Scientist: The target is Activator of Hsp90 ATPase homologue 1/2-like C-terminal domain-containing protein, from Bacteroidota.

Target sequence: MYQSNSRTLPLNPKTKKSNVFKTPIIMSDNKQFDHSKFTVKSIVDTKIPDVYELWTTPAGLEKWFLRKAEFVKPDGTFRKSNEHIEEGDTYRWLWHGYPDKVVEHGKILKLNGKNELKFTFGKAGTVTVKIGIEENTTIITLTQEDIPPVEESVINYHVECKTGWTFYLANLNSFVQGGVDLRNKNQKLNLE

Starting minibinder: DAERVARIFYEAMRELNREVREFRRNYLANSGDPELQERLFERIDRRQAYYIRIGEAALAEAR

Structure prediction before any mutation:
């Protein structure tokens, strides 16, 4: 039985209550929300080719996002750890802090070799990653779309996936700055 | 300094996860009230944006 992990991504170890994050709530008067998609933008303080490499090789993805990034070519053979993935590859992804039954499968739909990739994300829809420059700063724009229009998908694939992508993009930025890996690598910790 | 940044992210994500769990409960409990469900969605969307800014500020200060 296939079980998608796109609903909830591994996050923080258990900690005491924290008061450090109290800030005013930003008001919004725009009432039209599209539940079928979302966009996350993140700074990644390095050059576009470095970011692209981190997204398009098994070894790169394992440095900031995945415990295991298995890719299979259309001919049925595995991508090597330092090999660039290609359109038509299928994948099997595992995360730190979760057992192997928490797994995602998908397919690489599009790559342009320099700053864009698109892939399916289990039952959660499709994800497009674009890497560009805004105000002299490298920016990732991640869009997840085709999220099913049902209550469980709004929670699991919109809200929870947006949370997970936000965390992992922050970890990518920490990694490229030579910082700490923010992922929980201890499966014995309860990270709910 | 890297340890401080990691702690800020962990705490922000833990608080956001708590709020997302609360959102899940309230969203499902109000399945018959689309207006309330949309307000709950709007609230969690703003809370996500808030925690994203905290993380970005922490990374910027660590440079």
């Amino acid at each position: 039985m296939y079980q998608s992990n796109s609903r909830t991504l591994p996050l923080n170890p258990k900690t005491k209550k924290s008061n450090v994050f109290k800030t005013p709530i930003i008001m919004s008067d725009n009432k039209q929300f599209d539940h079928s998609k979302f966009t996350v933008k993140s700074i990644v303080d390095t050059k576009i080719p470095d970011v692209y490499e981190l997204w398009t090789t098994p070894a790169g993805l394992e440095k900031w996002f995945l415990r295991k990034a298995e890719f299979v070519k259309p001919d049925g053979t595995f991508r090597k750890s330092n090999e660039h993935i290609e359109e038509g590859d299928t994948y099997r992804w595992l995360w730190h802090g979760y057992p192997d039954k928490v797994v995602e499968h998908g397919k690489i739909l599009k790559l342009n070799g320099k700053n864009e990739l698109k892939f399916t994300f289990g039952k959660a829809g499709t994800v497009t990653v674009k890497i560009g420059i805004e105000e002299n700063t490298t920016i990732i724009t991640l869009t997840q779309e085709d999220i099913p229009p049902v209550e469980e998908s709004v929670i699991n694939y919109h809200v929870e996936c947006k949370t997970g992508w936000t965390f992992y993009l922050a970890n990518l930025n920490s990694f490229v700055q030579g910082g700490v890996d923010l992922r929980n690598k201890n499966q014995k910790l309860n990270l709910e | 300094d890297a340890e401080r940044v990691a702690r800020i992210f962990y705490e922000a994500m833990r608080e956001l996860n708590r709020e997302v769990r609360e959102f899940r409960r309230n969203y499902l409990a109000n399945s018959g009230d689309p207006e309330l469900q949309e307000r709950l969605f709007e609230r969690i969307d703003r809370r996500q944006a808030y925690y994203i800014r905290i993380g970005e500020a922490a990374l910027a200060e660590a440079r």

All structures and binding outcomes here are computed predictions, not measurements.

What does V20I do in the binder's first helix?

Colleague: Predicted affinity rises. Val20 lies against the target's Val159 and Glu160, and Ile20 keeps both while reaching Thr163. The extra carbon probably fills space along that target helix, although the binder moves a little and its Gln48 loses contact with the target's Lys162. This variant becomes the reference.

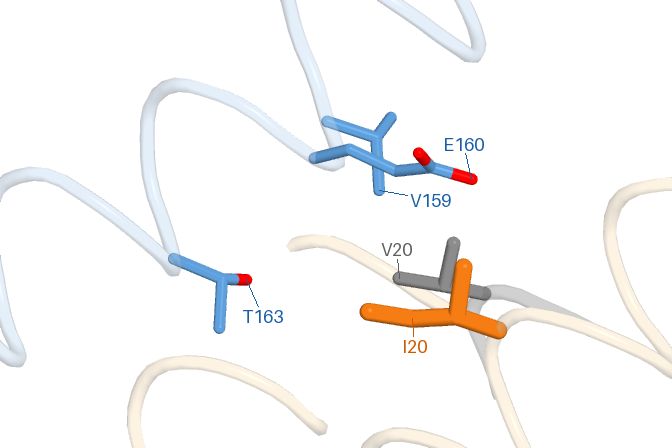
V20I beside target Val159, Glu160 and Thr163, with the old side chain gray, the new one orange and target residues blue. Only one of the repeated predictions is pictured each time, with dashes for its possible hydrogen bonds; only those that persist from model to model count as bonds in the text.

Scientist: And M13G, earlier in that helix?

Colleague: Predicted affinity holds about level. Met13 touches the target's Phe167 in the starting design, but in the reference it has no consistent partner, and neither does glycine. The binder resettles, and we keep methionine.

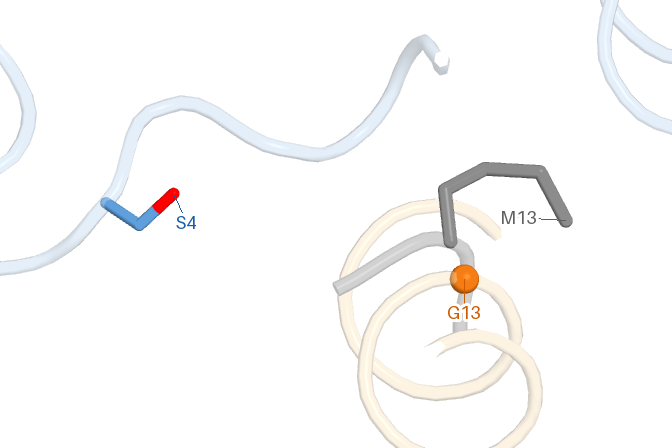
M13G, with target Ser4.

Scientist: What about I44V, in the second helix?

Colleague: It leaves predicted affinity essentially unchanged. Valine is a carbon shorter but still meets the target's Val159, which may be all this position needs. The reference keeps isoleucine.

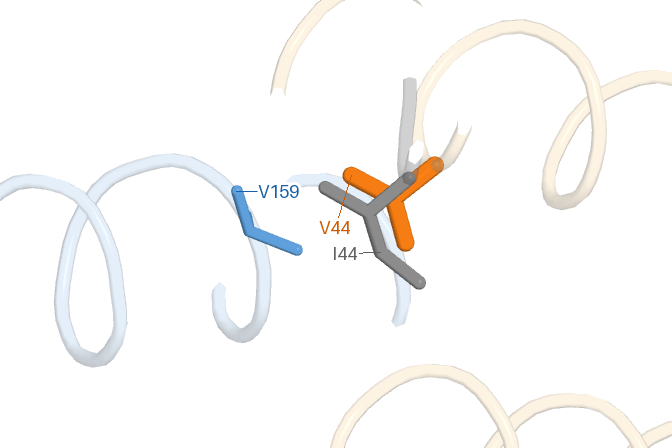
I44V, with target Val159.

Scientist: How does R24Y fare?

Colleague: Predicted affinity stays much the same. Arg24, in the first helix, forms salt bridges with the target's Glu152 and Glu160, hydrogen-bonds to Asn156 and leans on Ile155. Tyrosine instead lies against Val154, His158 and Val159, hydrogen-bonding to the histidine. The binder docks differently, however, so this says little about tyrosine in the original arrangement. Arginine stays.

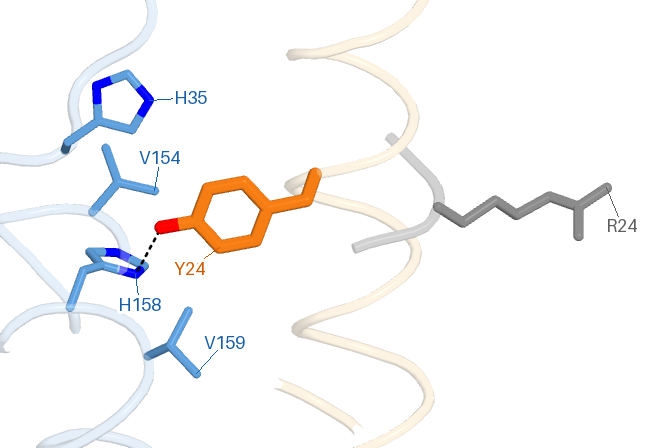
R24Y, with the old binder laid onto the new pose and target His35, Val154, His158 and Val159.

Scientist: What happens with R14K, F23L and E42K together?

Colleague: Predicted affinity falls sharply. In the first helix, Arg14 has no regular partner, and lysine only grazes the target's Tyr2, Leu191 and Glu192. Phe23 covers the target's Ile155 and Val159, whereas leucine holds neither. In the second helix, position 42 touches the target's Phe33 with either charge, and Gln48 regains the target's Lys162. Lost hydrophobic contact at 23 is a plausible cause, but this variant cannot separate the replacements. None is kept.

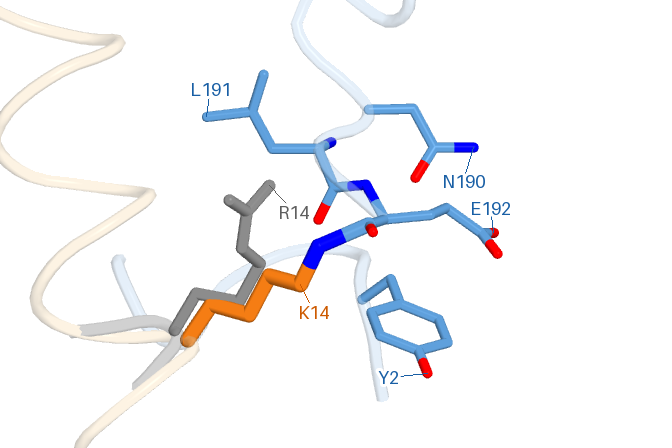
R14K, with target Tyr2, Asn190, Leu191 and Glu192.

Scientist: And F23M?

Colleague: There is a large fall in predicted affinity. Methionine still reaches the target's Ile155 and Val159, but the binder shifts, and its Leu28 slides from Ile155 to Glu151. A flexible chain may support this patch less well than a flat, rigid ring. We retain Phe23.

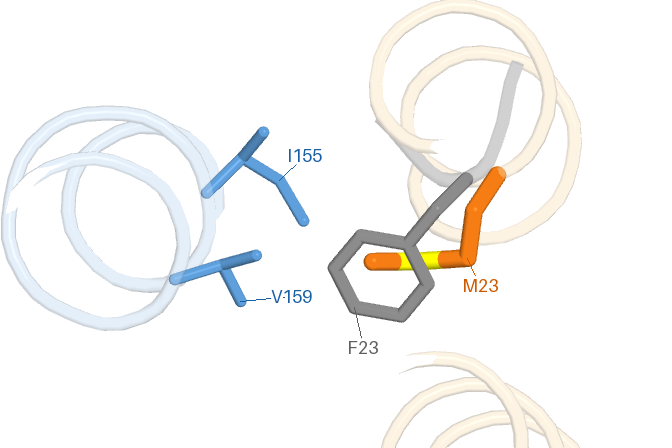
F23M, with the old binder laid onto the new pose and target Ile155 and Val159.

Scientist: What comes of E3G, near the binder's N-terminus?

Colleague: Predicted affinity hardly moves. Neither glutamate nor glycine engages the target reliably, so there seems little to lose, even though the binder adjusts its position. The reference is unchanged.

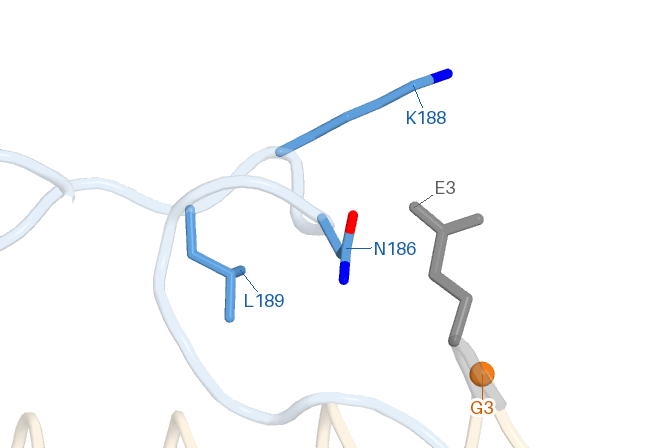
E3G, with target Asn186, Lys188 and Leu189.

Scientist: How about F23W?

Colleague: Predicted affinity falls. Tryptophan preserves the contacts with the target's Ile155 and Val159, but as the binder moves, its Ile20 loses the target's Glu160 and its Leu28 picks up Glu151. The larger ring may offer a suitable flat surface while disturbing the fit nearby. Phenylalanine remains.

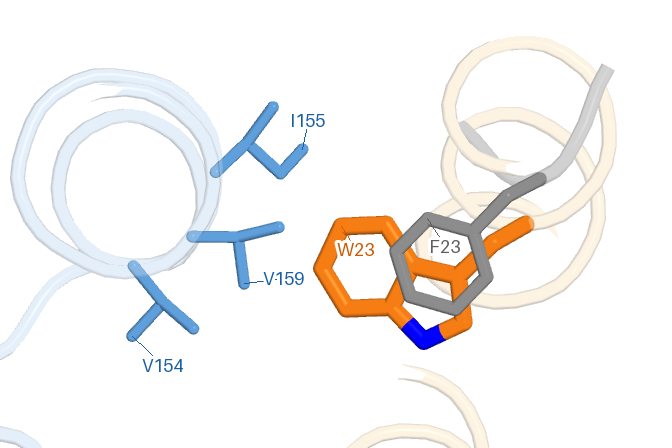
F23W, with target Val154, Ile155 and Val159.

Scientist: And F23L alone?

Colleague: Predicted affinity falls steeply. No reliable docking arrangement emerges, so leucine's contacts cannot be read. Presumably it cannot replace the ring over the target's Ile155 and Val159. This replacement could by itself account for the triple variant's decline, though that does not show the other two are harmless. It is discarded.

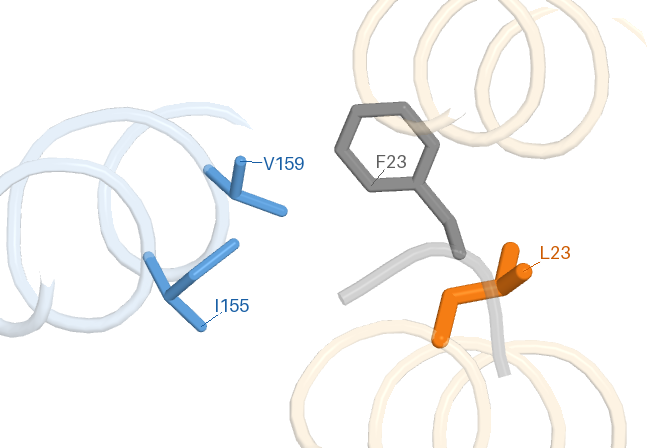
F23L, with target Ile155 and Val159.

Scientist: What does Y27A do, one helical turn along?

Colleague: It brings a large fall in predicted affinity. Tyr27 spans the target's Glu151, Val154 and Ile155, while alanine merely brushes Glu151 and Ile155. The binder shifts: its Ser31 loses a hydrogen bond to Glu151 and its Phe41 leaves the target's His158, although its Asp45 gains the target's Phe33. The ring probably both covers the target and steadies neighbouring contacts, and it stays.

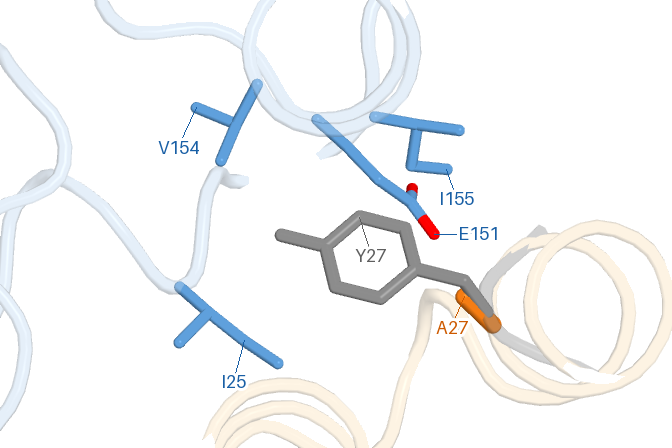
Y27A, with target Ile25, Glu151, Val154 and Ile155.

Scientist: And I44A?

Colleague: Here predicted affinity falls. Alanine lacks the contact with the target's Val159 that both isoleucine and valine make, suggesting that a lone methyl group is too short. We keep Ile44.

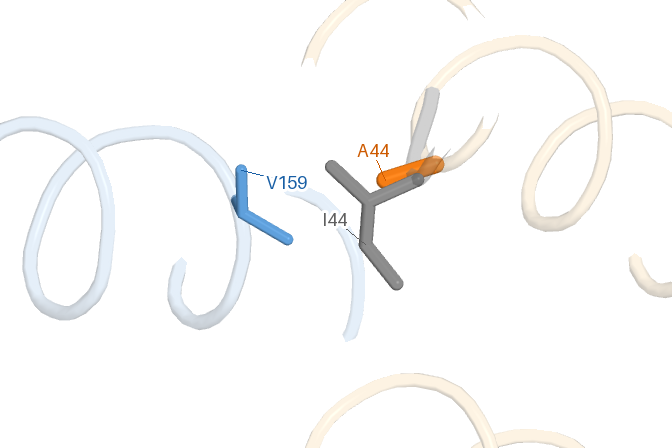
I44A, with target Val159.

Scientist: What about combining A12G, S31R and G55V?

Colleague: Predicted affinity rises. In the loop between the binder's helices, Ser31 hydrogen-bonds to the target's Glu151, and arginine instead lies along that glutamate and forms a salt bridge. Ala12 and Gly55, in the first and second helices, have no stable partners. Afterwards, Gly12 lightly touches the target's Phe167, and Val55 skims Phe167 and Ala170.

The binder also resettles, bringing its Val5, Leu16 and Leu28 against the target's Leu182, Phe167 and Glu151, respectively. Charge pairing and broader hydrophobic contact could both help, but no single replacement can be credited. All three enter the reference.

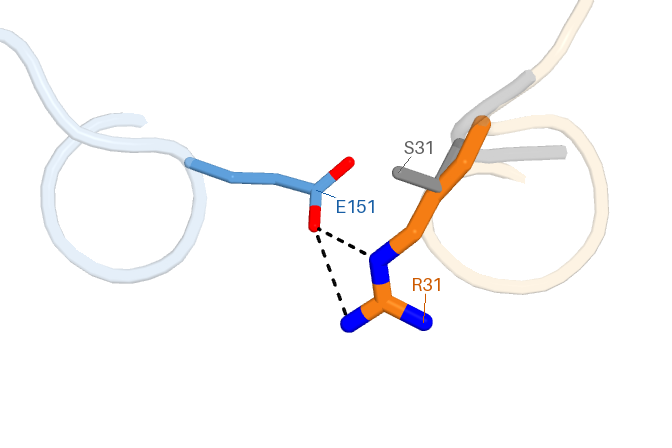
S31R, with the old binder laid onto the new pose and target Glu151.

Scientist: How does R39F do, in the second helix?

Colleague: Predicted affinity is about the same. Arg39 has no lasting contact, while phenylalanine finds the target's Ile25 as the binder moves. The contacts don't explain why this brings no gain. Arginine stays.

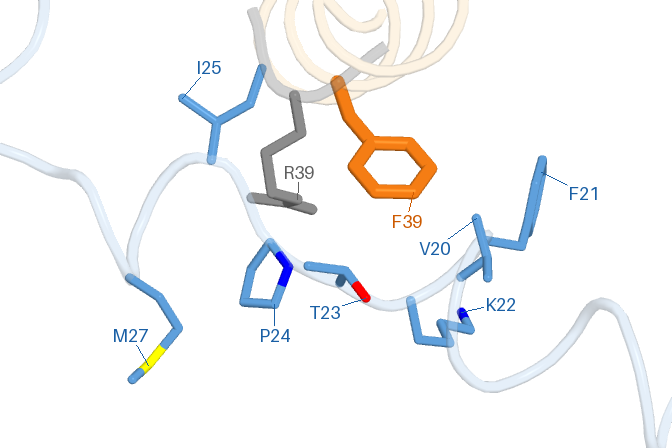
R39F, with target Val20, Phe21, Lys22, Thr23, Pro24, Ile25 and Met27.

Scientist: And R39I?

Colleague: Predicted affinity shows no real change. Like arginine, isoleucine finds no dependable partner. The binder shifts, its Leu28 leaves the target's Glu151, and its Gln48 loses a hydrogen bond to the backbone of the target's Val159, apparently at little cost. The reference stands.

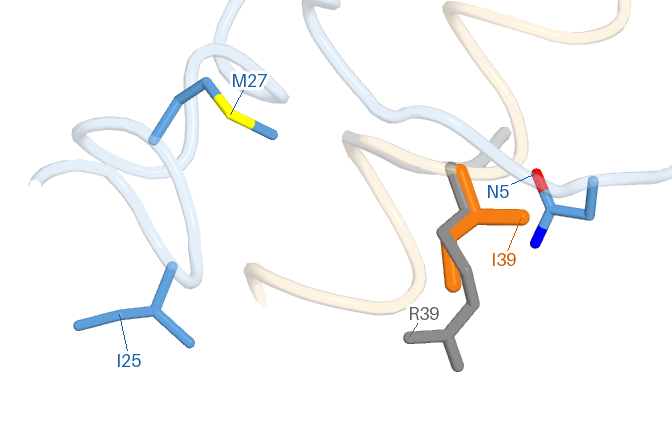
R39I, with target Asn5, Ile25 and Met27.

Scientist: What does I52K do, further along that helix?

Colleague: Predicted affinity rises. Ile52 rests on the target's Thr166. Lysine keeps that contact and adds a hydrogen bond to the backbone of Lys41, in a target strand. Its carbon chain can plausibly stand in for isoleucine while its amino group reaches a backbone carbonyl. The binder moves and its Leu16 loses the target's Phe167, but this variant becomes the reference.

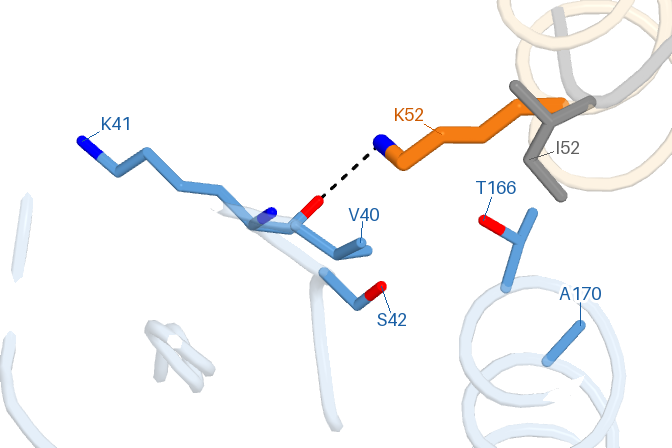
I52K, with target Val40, Lys41, Ser42, Thr166 and Ala170.

Scientist: Which design is best overall?

Colleague: That one, carrying A12G, V20I, S31R, I52K and G55V. Its predicted affinity is far above the starting design's, and its interface is confidently modelled.

Final sequence: DAERVARIFYEGMRELNREIREFRRNYLANRGDPELQERLFERIDRRQAYYKRIVEAALAEAR

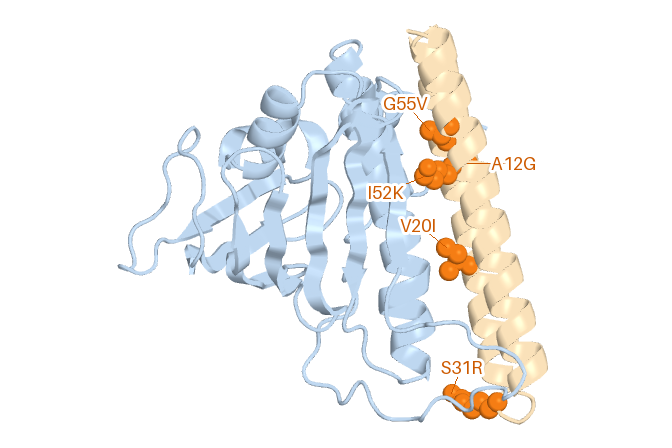
The final complex, with the target pale blue, the binder pale orange and side chains that differ from the start as orange spheres.

Scientist: So what does this target want from a binder?

Colleague: The predictions favor close hydrophobic coverage of the target's Val154, Ile155 and Val159. On the binder, that means phenylalanine at 23, tyrosine at 27, isoleucine at 20, and isoleucine or valine at 44. Around this patch, they favor Lys52 reaching the target's strand backbone, and Arg31 pairing with the target's Glu151, though Arg31 is supported only together with Gly12 and Val55.

The modelled interface also includes the binder's Phe9 and Phe41 on hydrophobic surfaces, and salt bridges from its Arg24, Asp45 and Arg63 to the target's Glu160, Lys162 and Asp45, respectively. Of these, only Arg24 is varied, and tyrosine there changes the docking without a gain.

Positions 3, 13 and 39 tolerate the replacements tried but gain nothing from them. The predictions argue against leucine, methionine or tryptophan at 23, and against trimming 27 or 44 to alanine.